# Nanobody replacements against a Sphingobacterium GLPGLI family protein

Target, a GLPGLI family protein from Sphingobacterium: MKKILLSFSFCIYALLCVAQNQYKITYKGTLLSSSLNARLEQEVNDPVFLQGYKDLIEGFEVQYALYVDVSKGRSILLEQKEIGLDGPPPFKHLFSFYDQAGNLYFEDLFRGKQFKVRDSPAVLQWDVKQEIMKVGNFNCRKAVLKNDPFNTVVWFCEDYPISFGPYIGAKLPGLAVLLENDYYVIKIDKITKEAFSKNIENQMNAAQKKTGISYAKYREQVAPLLKKMKTENIID

Starting nanobody, numbered sequentially along its chain: QLQLVESGGGLVQAGGSLRLSCTASGSPKIWGWFRQGPGKEREFVAVIDLRLDSIYYVDSVKGRFTISRDNAKNTLYLQMNSLKSEDTAVYYCAAVDQSRPNKAYWGKGTRVTVSS

Predicted starting complex, target first:
């Protein structure tokens, strides 16, 4: 009886240890980034039009779950729900898989073109800044992604030494709390310690095998599309 | 000086359809429809942001209204289906011009009345 009880206690303890190393971190994606807001304020001098445009896009939200396995050093970002838009957003429904040991994979649907990107995590080169800001209850530091055509900024919290985050917001010395660029915002909602379902484990294992173009090739293909959007009349 | 000319408003039964048109004399970069119902503030209904290649709708018309354009005619459309009494409003075409990016331009409006 004691040996059986010790065996059951060990199994329960092992399950609890796995749960303590596994997280579900929810994020909300929205459209009115600081960069977009600044551009609209500069480009639109009509307060009724400007406020109406902001009110219209404020209704859009995408809910994401980032599943983090700290012990295996990997994460997967999955879309949960989309609210408010009937047309295509200016950015794709985001998917990412991140494995600290050697794999960065993400998908982006930008202006009707699908991108599947696979590279080393080393391609994520962050310029960590001195700036600090409180985001909700998180004390955060700014990081700027180098050579990024979207002008991506992440605010990360060093109090959570989990080098994970949504989409490409990984490989920072803390949990990514807020990711924003010229087109959208992804902000942390809730952190939950919970064991993964079999479905999540299967999706991580499948994502490990996904293929794609290099990050450099992705930037080459995206940059001209972004430049055209910012500087040219789309209609002739 | 961007000019916007609307047409297509009128009286329609609930459940019916109307199509609004707006012809522009210039090159809009943000172009869409506002409406103002009785006793209400003017609100954006639908917009095309041509620089972002994005289309947005207010939640109350999602799935019922479709914004589109004809580049050859420089015309914006609003197809309004499954109309409800709360859609009764003056509908305004509005745009930010490519050549004068700091100024919004407004049409004179077209009335849509949805009878129950």
């Amino acid at each position: 009886m004691k040996k059986i009880l010790l065996s059951f206690s060990f199994c329960i303890y092992a399950l609890l240890c796995v749960a303590q190393n596994q997280y579900k971190i929810t994020y909300k994606g929205t459209l009115l980034s600081s960069s977009l807001n600044a551009r609209l304020e500069q480009e639109v001098n009509d307060p009724v039009f400007l406020q109406g445009y902001k009110d219209l896009i404020e209704g859009f939200e995408v809910q994401y779950a980032l599943y983090v396995d700290v012990s295996k050093g990997r994460s997967i970002l999955l879309e949960q729900k989309e609210i408010g838009l009937d047309g295509p957003p200016p950015f794709k429904h985001l998917f990412s898989f991140y494995d600290q040991a050697g794999n960065l994979y993400f998908e982006d649907l930008f202006r009707g073109k699908q991108f599947k990107v696979r590279d080393s995590p080393a391609v994520l080169q962050w310029d960590v800044k001195q700036e600090i800001m409180k985001v909700g209850n998180f004390n955060c530091r700014k990081a700027v992604l180098k050579n990024d055509p979207f002008n991506t900024v992440v605010w990360f919290c060093e109090d959570y030494p989990i080098s994970f985050g949504p989409y490409i917001g990984a490989k920072l010395p803390g949990l990514a709390v807020l990711l924003e660029n010229d087109y959208y915002v992804i902000k942390i909602d809730k952190i939950t310690k919970e064991a993964f379902s079999k479905n999540i484990e299967n999706q991580m294992n499948a994502a490990q095998k996904k293929t794609g173009i290099s990050y450099a090739k992705y930037r080459e293909q995206v940059a001209p599309l972004l430049k055209k959007m910012k500087t040219e009349n789309i209609i002739d | 000086q961007l000019q916007l000319v609307e047409s297509g408003g009128g009286l329609v039964q609930a459940g019916g359809s109307l199509r609004l048109s707006c012809t522009a004399s210039g090159s809009p970069k943000i172009w869409g429809w506002f409406r103002q119902g009785p006793g209400k503030e003017r609100e954006f209904v639908a917009v095309i942001d041509l620089r972002l290649d994005s289309i947005y709708y207010v939640d109350s018309v999602k799935g019922r209204f479709t914004i589109s354009r004809d580049n050859a005619k420089n015309t914006l459309y609003l197809q309004m289906n499954s109309l409800k009494s709360e859609d009764t409003a003056v509908y305004y075409c509005a745009a930010v011009d490519q050549s004068r990016p700091n100024k919004a331009y407004w049409g004179k409006g077209t009335r849509v009345t949805v009878s129950s």

All structures and binding effects here come from computation rather than experiment.

## D49S+I55T+N102R

What happens when binder Asp49, Ile55 and Asn102 become serine, threonine and arginine? Asp49 hydrogen-bonds to target Tyr53, Ile55 grazes target Gly87 and Pro88, and Asn102 pairs backbones with target Asn45.

The mutant scores below the starting design, which remains the running best. It cannot be placed reliably on the target, so losing aspartate's hydrogen bond is only a possible cause.

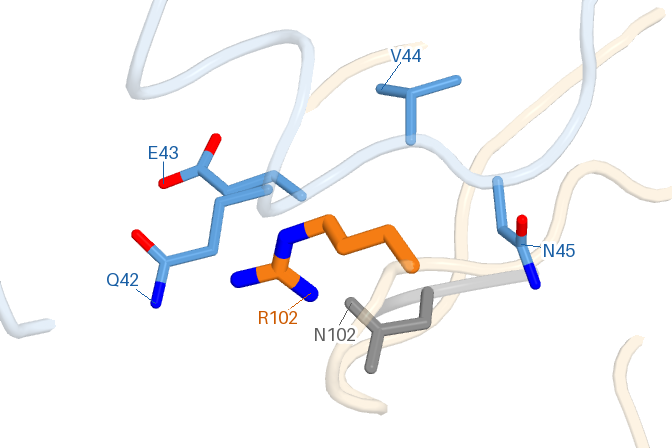
N102R overlaid on the earlier pose, with the old side chain gray, the new one orange and target Gln42 to Asn45 blue. These views use one predicted model apiece and draw its polar contacts as dashes; the text goes by what most predictions agree on, which may be fewer bonds.

## V47Y+L50F+I55Y

Do aromatic rings suit binder positions 47, 50 and 55, in and beside CDR2? Val47 rests against target Tyr53 and Leu56, Leu50 has no steady partner, and Ile55 only skims the target.

These replacements are predicted to destabilize the complex and are dropped. No dependable pose emerges, though tyrosine may be too bulky for valine's place against the target helix.

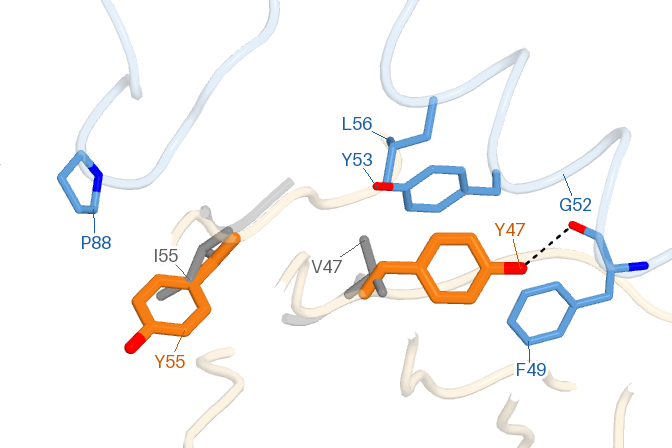
V47Y and I55Y with target Phe49, Tyr53, Leu56 and Pro88.

## D49W+R51Y

What if rings replace the charges of binder Asp49 and Arg51? The aspartate bonds to target Tyr53, while the arginine forms a salt bridge with target Glu43 but sits near the like-charged Arg39.

This mutant scores below the running best. Its placement is uncertain, leaving the loss of polar partners and the added bulk as untested explanations.

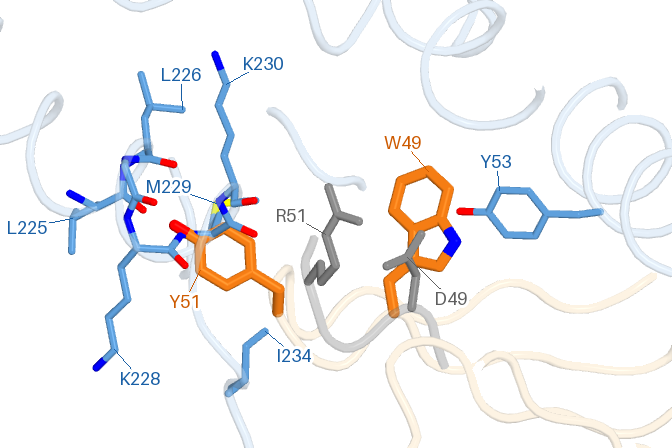
D49W and R51Y overlaid on the earlier pose, with target Tyr53, Met229 and Ile234.

## I30Y+I55F

How do tyrosine and phenylalanine compare with binder Ile30 and Ile55? Ile30, in CDR1, leans on target Phe49, whereas Ile55 is peripheral.

The mutant scores about level with the running best and is not kept. Tyr30 reaches target Leu40, Val44, Phe49 and Tyr53 and hydrogen-bonds to Glu43, while binder Phe55 makes only glancing contact. The cost of burying polar groups may offset the extra packing.

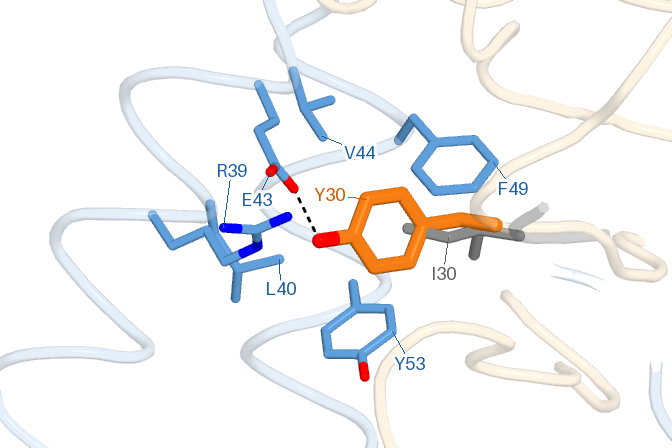
I30Y among target Leu40, Glu43, Val44, Phe49 and Tyr53.

## L50F+D53P

What do phenylalanine at 50 and proline at 53 do to CDR2? Binder Leu50 lacks a steady contact, and Asp53 lies against target Arg111.

The pair is predicted to stabilize the complex, and this mutant becomes the running best. In a shifted pose, Phe50 meets target Ile234, and Pro53 touches target Arg111, Leu226 and Met229. Binder Ile48 and the Arg69 backbone also engage Ile234. A closer hold on the target's C-terminal tail probably helps, although neither replacement can be credited alone.

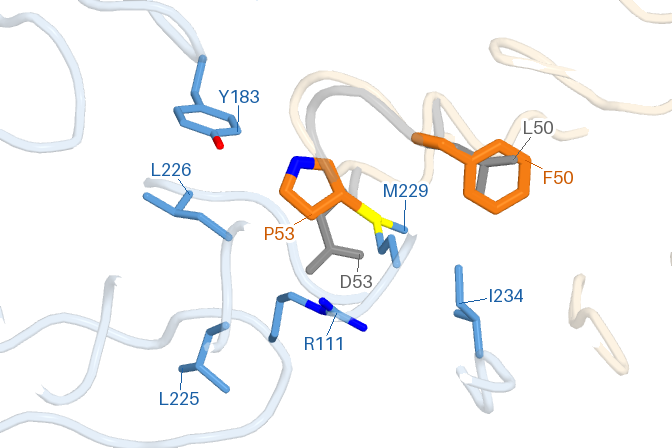
L50F and D53P with target Arg111, Leu226, Met229 and Ile234, the old binder overlaid on the new pose.

## I48V+Y56F+N102F

What follows from shortening binder Ile48 to valine and putting phenylalanine at 56 and 102? Ile48 touches target Ile234, Tyr56 covers target Leu31, Tyr53, Leu56 and Ile57, and Asn102 contacts target Glu43 and Asn45.

The result scores far below the running best. The pose moves: Val48 switches to target Ile235, Phe56 trades target Tyr53 for Leu85, and Phe102 pairs backbones with target Glu43 instead of Asn45. Binder Arg51 loses its salt bridge, and Leu52 leaves target Tyr183. This broad rearrangement may explain the drop.

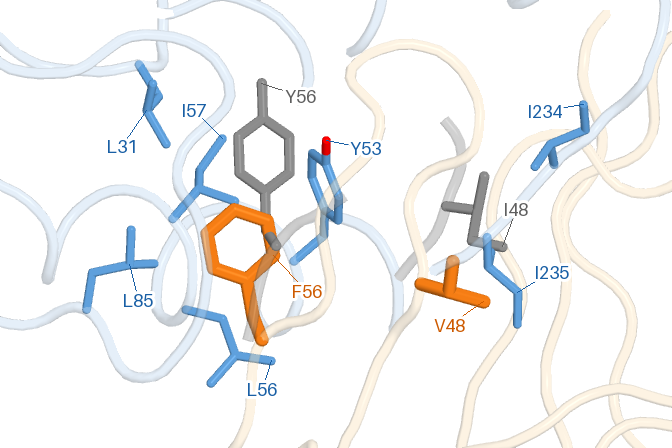
Y56F and I48V with target Leu31, Tyr53, Leu85, Ile234 and Ile235.

## R51G+P53G+N102G

How does the binder fare with glycine at 51, 53 and 102? Arg51 lies between target Glu43 and Arg39, Pro53 contacts target Arg111, Leu226 and Met229, and Asn102, in CDR3, meets target Glu43 and Asn45.

It scores above the running best, and all three glycines carry forward. Gly51 and Gly53 hardly reach the target, but Gly102 bonds to the backbones of target Glu43 and Asn45. Easier backbone pairing and relief of repulsion from target Arg39 could both contribute.

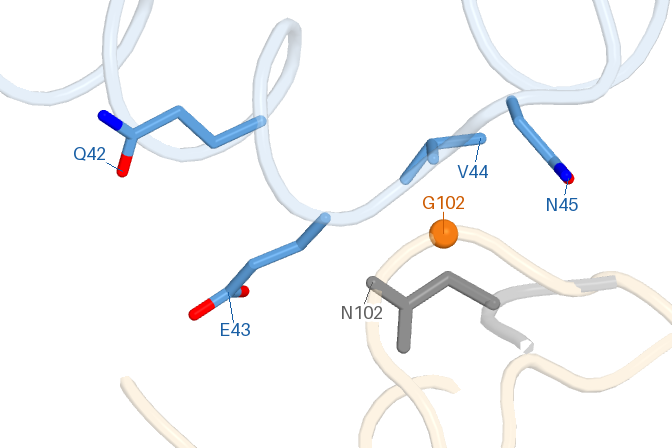
N102G beside target Gln42, Glu43, Val44 and Asn45.

## D49L+F50W+S54A

Does a more hydrophobic CDR2, with Leu49, Trp50 and Ala54, suit the target? Binder Asp49 now forms a salt bridge with target Arg39 besides bonding to Tyr53. Phe50 touches target Ile234, and Ser54 touches target Pro90.

The combination is predicted to destabilize the complex severely and yields no trustworthy pose. Leucine cannot supply aspartate's polar bonds, a plausible cause given that the serine and tryptophan mutants at 49 also score lower.

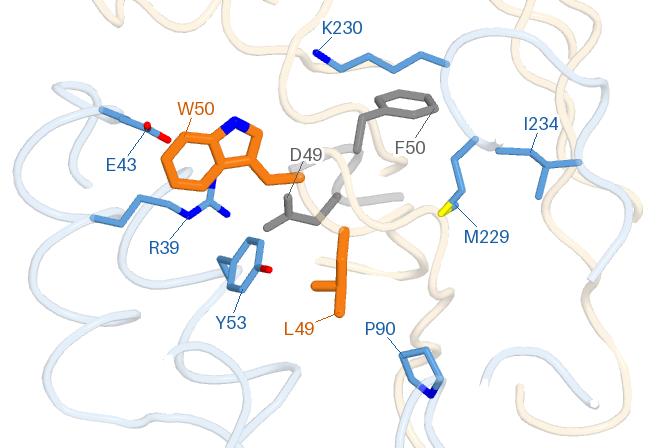
D49L and F50W overlaid on the earlier pose, with target Arg39, Tyr53 and Ile234.

## A104V

Is there room for valine where binder Ala104 sits against target Asp46 and Phe49?

Predicted stability is essentially unchanged, so alanine stays. Val104 keeps the same partners, while binder Phe34 loses target Gly52 and binder Val96 loses target Val44. The extra bulk appears tolerated without adding anything.

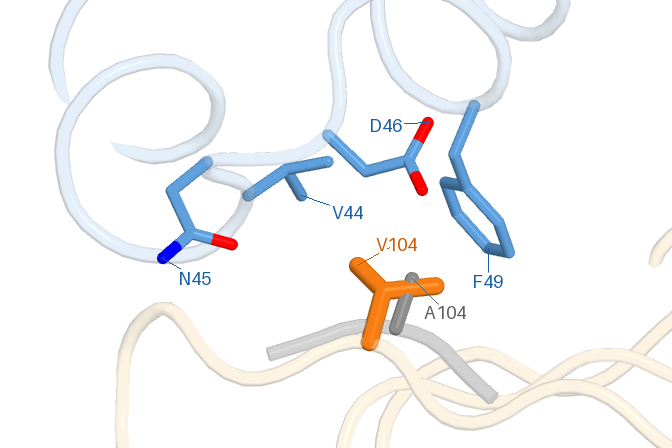
A104V with target Val44, Asn45, Asp46 and Phe49.

## K29I+F50W

What comes of isoleucine at binder position 29 and tryptophan at 50? Lys29 forms a salt bridge with target Glu43, and Phe50 rests on target Ile234.

The mutant scores below the running best. Ile29 merely brushes target Arg39 and Glu43, and Trp50 only skims the target's tail. The missing charge pair, a poorly fitting larger ring, or both may be responsible.

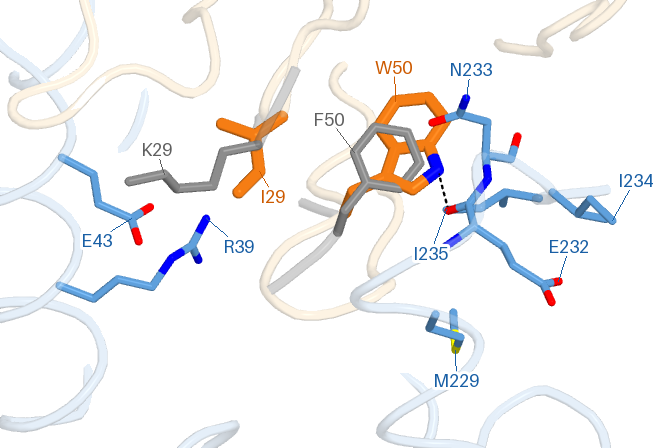
K29I and F50W with target Arg39, Glu43, Met229 and Ile234.

## I30L+S54Y+A104V

How do leucine at 30, tyrosine at 54 and valine at 104 combine? Binder Ile30 contacts target Phe49 and Tyr53, Ser54 meets target Pro90, and Ala104 meets target Asp46 and Phe49.

Together they score far below the running best. Each position keeps its partners, with Tyr54 adding target Leu31 and Pro88 and Val104 adding target Val44, though contacts with target Gly52, Leu85 and Asp86 are lost elsewhere. These changes do not readily explain so large a drop. Since A104V alone is neutral, suspicion falls on the other replacements or the combination.

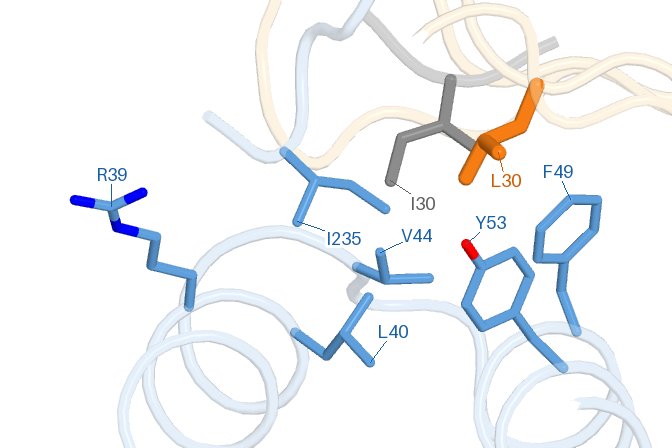
I30L among target Leu40, Val44, Phe49 and Tyr53.

## G102H

What does histidine do in place of binder Gly102, which pairs backbones with target Glu43 and Asn45?

This single replacement is predicted to destabilize the complex greatly. His102 keeps those bonds and adds a hydrogen bond to Glu43, but the pose shifts. Binder Asp49 loses its salt bridge to target Arg39, and binder Ile48 leaves target Ile234. Accommodating a side chain here seems to cost contacts elsewhere.

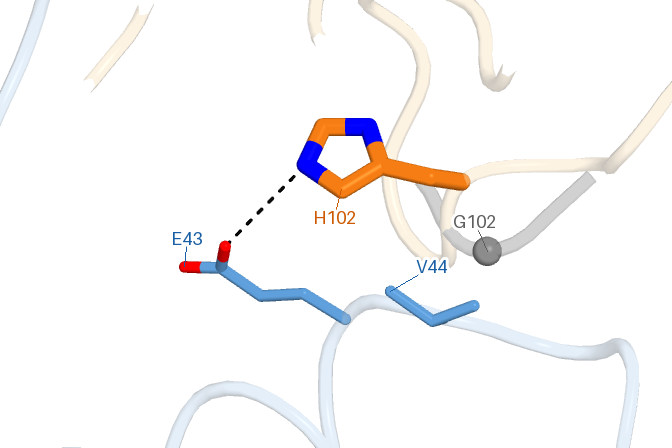
G102H with target Glu43 and Val44, the old binder overlaid on the new pose.

## G51F+L52H+G102V

What if binder positions 51, 52 and 102 take phenylalanine, histidine and valine? Gly51 grazes target Arg39, Leu52 nestles against target Leu36 and Tyr183, and Gly102 bonds to target Glu43 and Asn45.

This mutant scores far below the running best. In an altered pose, Phe51 meets target Asn233, His52 moves to target Pro90 and Met229, and Val102 lacks the bond to target Asn45. Binder Lys29 also loses its salt bridge. The result fits a preference for glycine at 102, though the other replacements may share the blame.

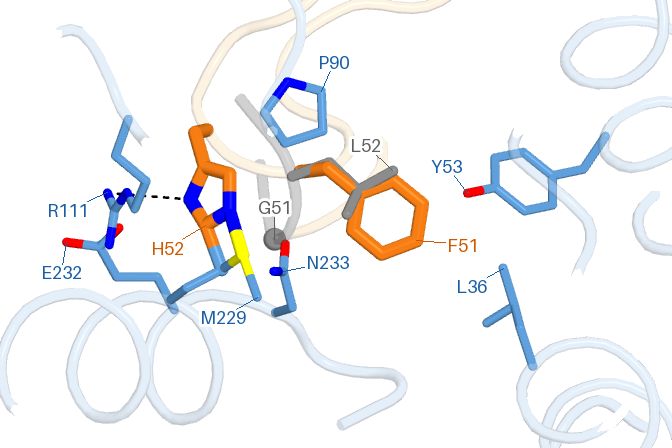
G51F and L52H with target Leu36, Pro90, Met229 and Asn233, the old binder overlaid on the new pose.

## K103P

Does proline make a difference at binder Lys103, a CDR3 residue that scarcely reaches target Asn45?

It is predicted to stabilize the complex and joins the running best. Pro103 itself makes just as little contact, but binder Arg100 gains a salt bridge to target Glu43, and the Leu52 backbone bonds to target Tyr183. Proline may act indirectly, restricting CDR3 to a suitable shape.

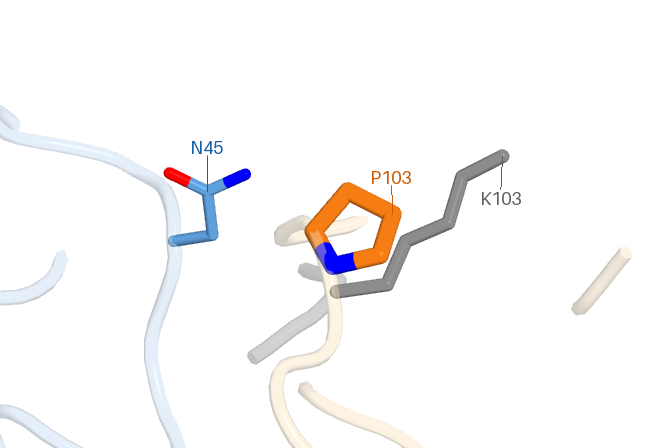
K103P beside target Asn45.

## L52I+Y56N

Can isoleucine and asparagine stand in for binder Leu52 and Tyr56? Leu52 contacts target Leu36, Asp182 and Tyr183, while Tyr56 spans target Leu31, Tyr53, Leu56, Ile57 and Pro90.

The pair scores below the running best. Ile52 loses target Asp182 and the backbone bond to Tyr183, and Asn56 reaches only target Leu56 and Ile57. A small polar residue probably covers this hydrophobic patch poorly, and isoleucine's branching may also matter.

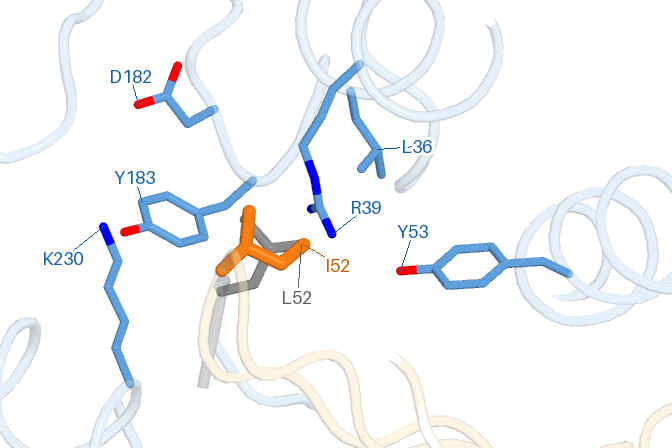
L52I with target Leu36, Asp182 and Tyr183.

## L50F+R51G+D53G+N102G+K103P

The best design overall carries these replacements and scores far above the start, with a confidently predicted interface.

Its sequence: QLQLVESGGGLVQAGGSLRLSCTASGSPKIWGWFRQGPGKEREFVAVIDFGLGSIYYVDSVKGRFTISRDNAKNTLYLQMNSLKSEDTAVYYCAAVDQSRPGPAYWGKGTRVTVSS

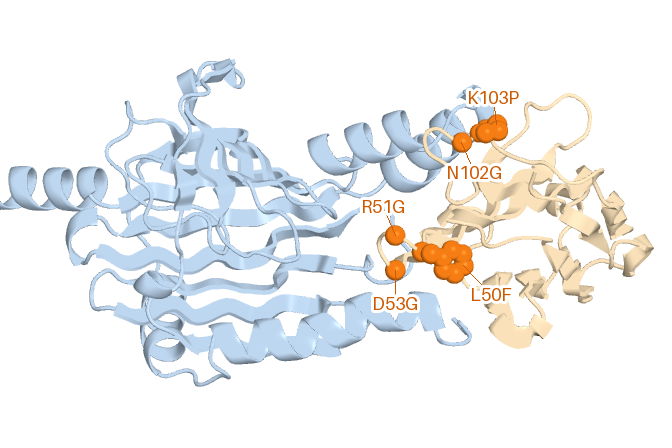
The final complex, with the target pale blue, the binder pale orange and side chains that differ from the start as orange spheres.

The predictions favor hydrophobic cover for the target helix bearing Phe49, Tyr53 and Leu56, supplied by binder Ile30, Phe34, Phe44, Val47, Tyr56, Val96 and Trp106. Several of these are never varied, so their role rests on modelled contacts alone. Binder Ile48 and Phe50 hold target Ile234 in the tail, and binder Leu52 fits against target Leu36 and Tyr183.

Around this core, the predictions favor complementary charges: binder Asp49 facing target Arg39 and bonding to Tyr53, and binder Lys29 and Arg100 facing target Glu43. In CDR3, single replacements support glycine at 102 and proline at 103, whereas the glycines at 51 and 53 are supported only as part of a group.

The predictions argue against a side chain at binder position 102 and, less directly, against replacing Asp49, Leu52 or Tyr56 or enlarging Phe50 to tryptophan. Added local contacts are a poor guide when the rest of the modelled interface loosens to make room for them.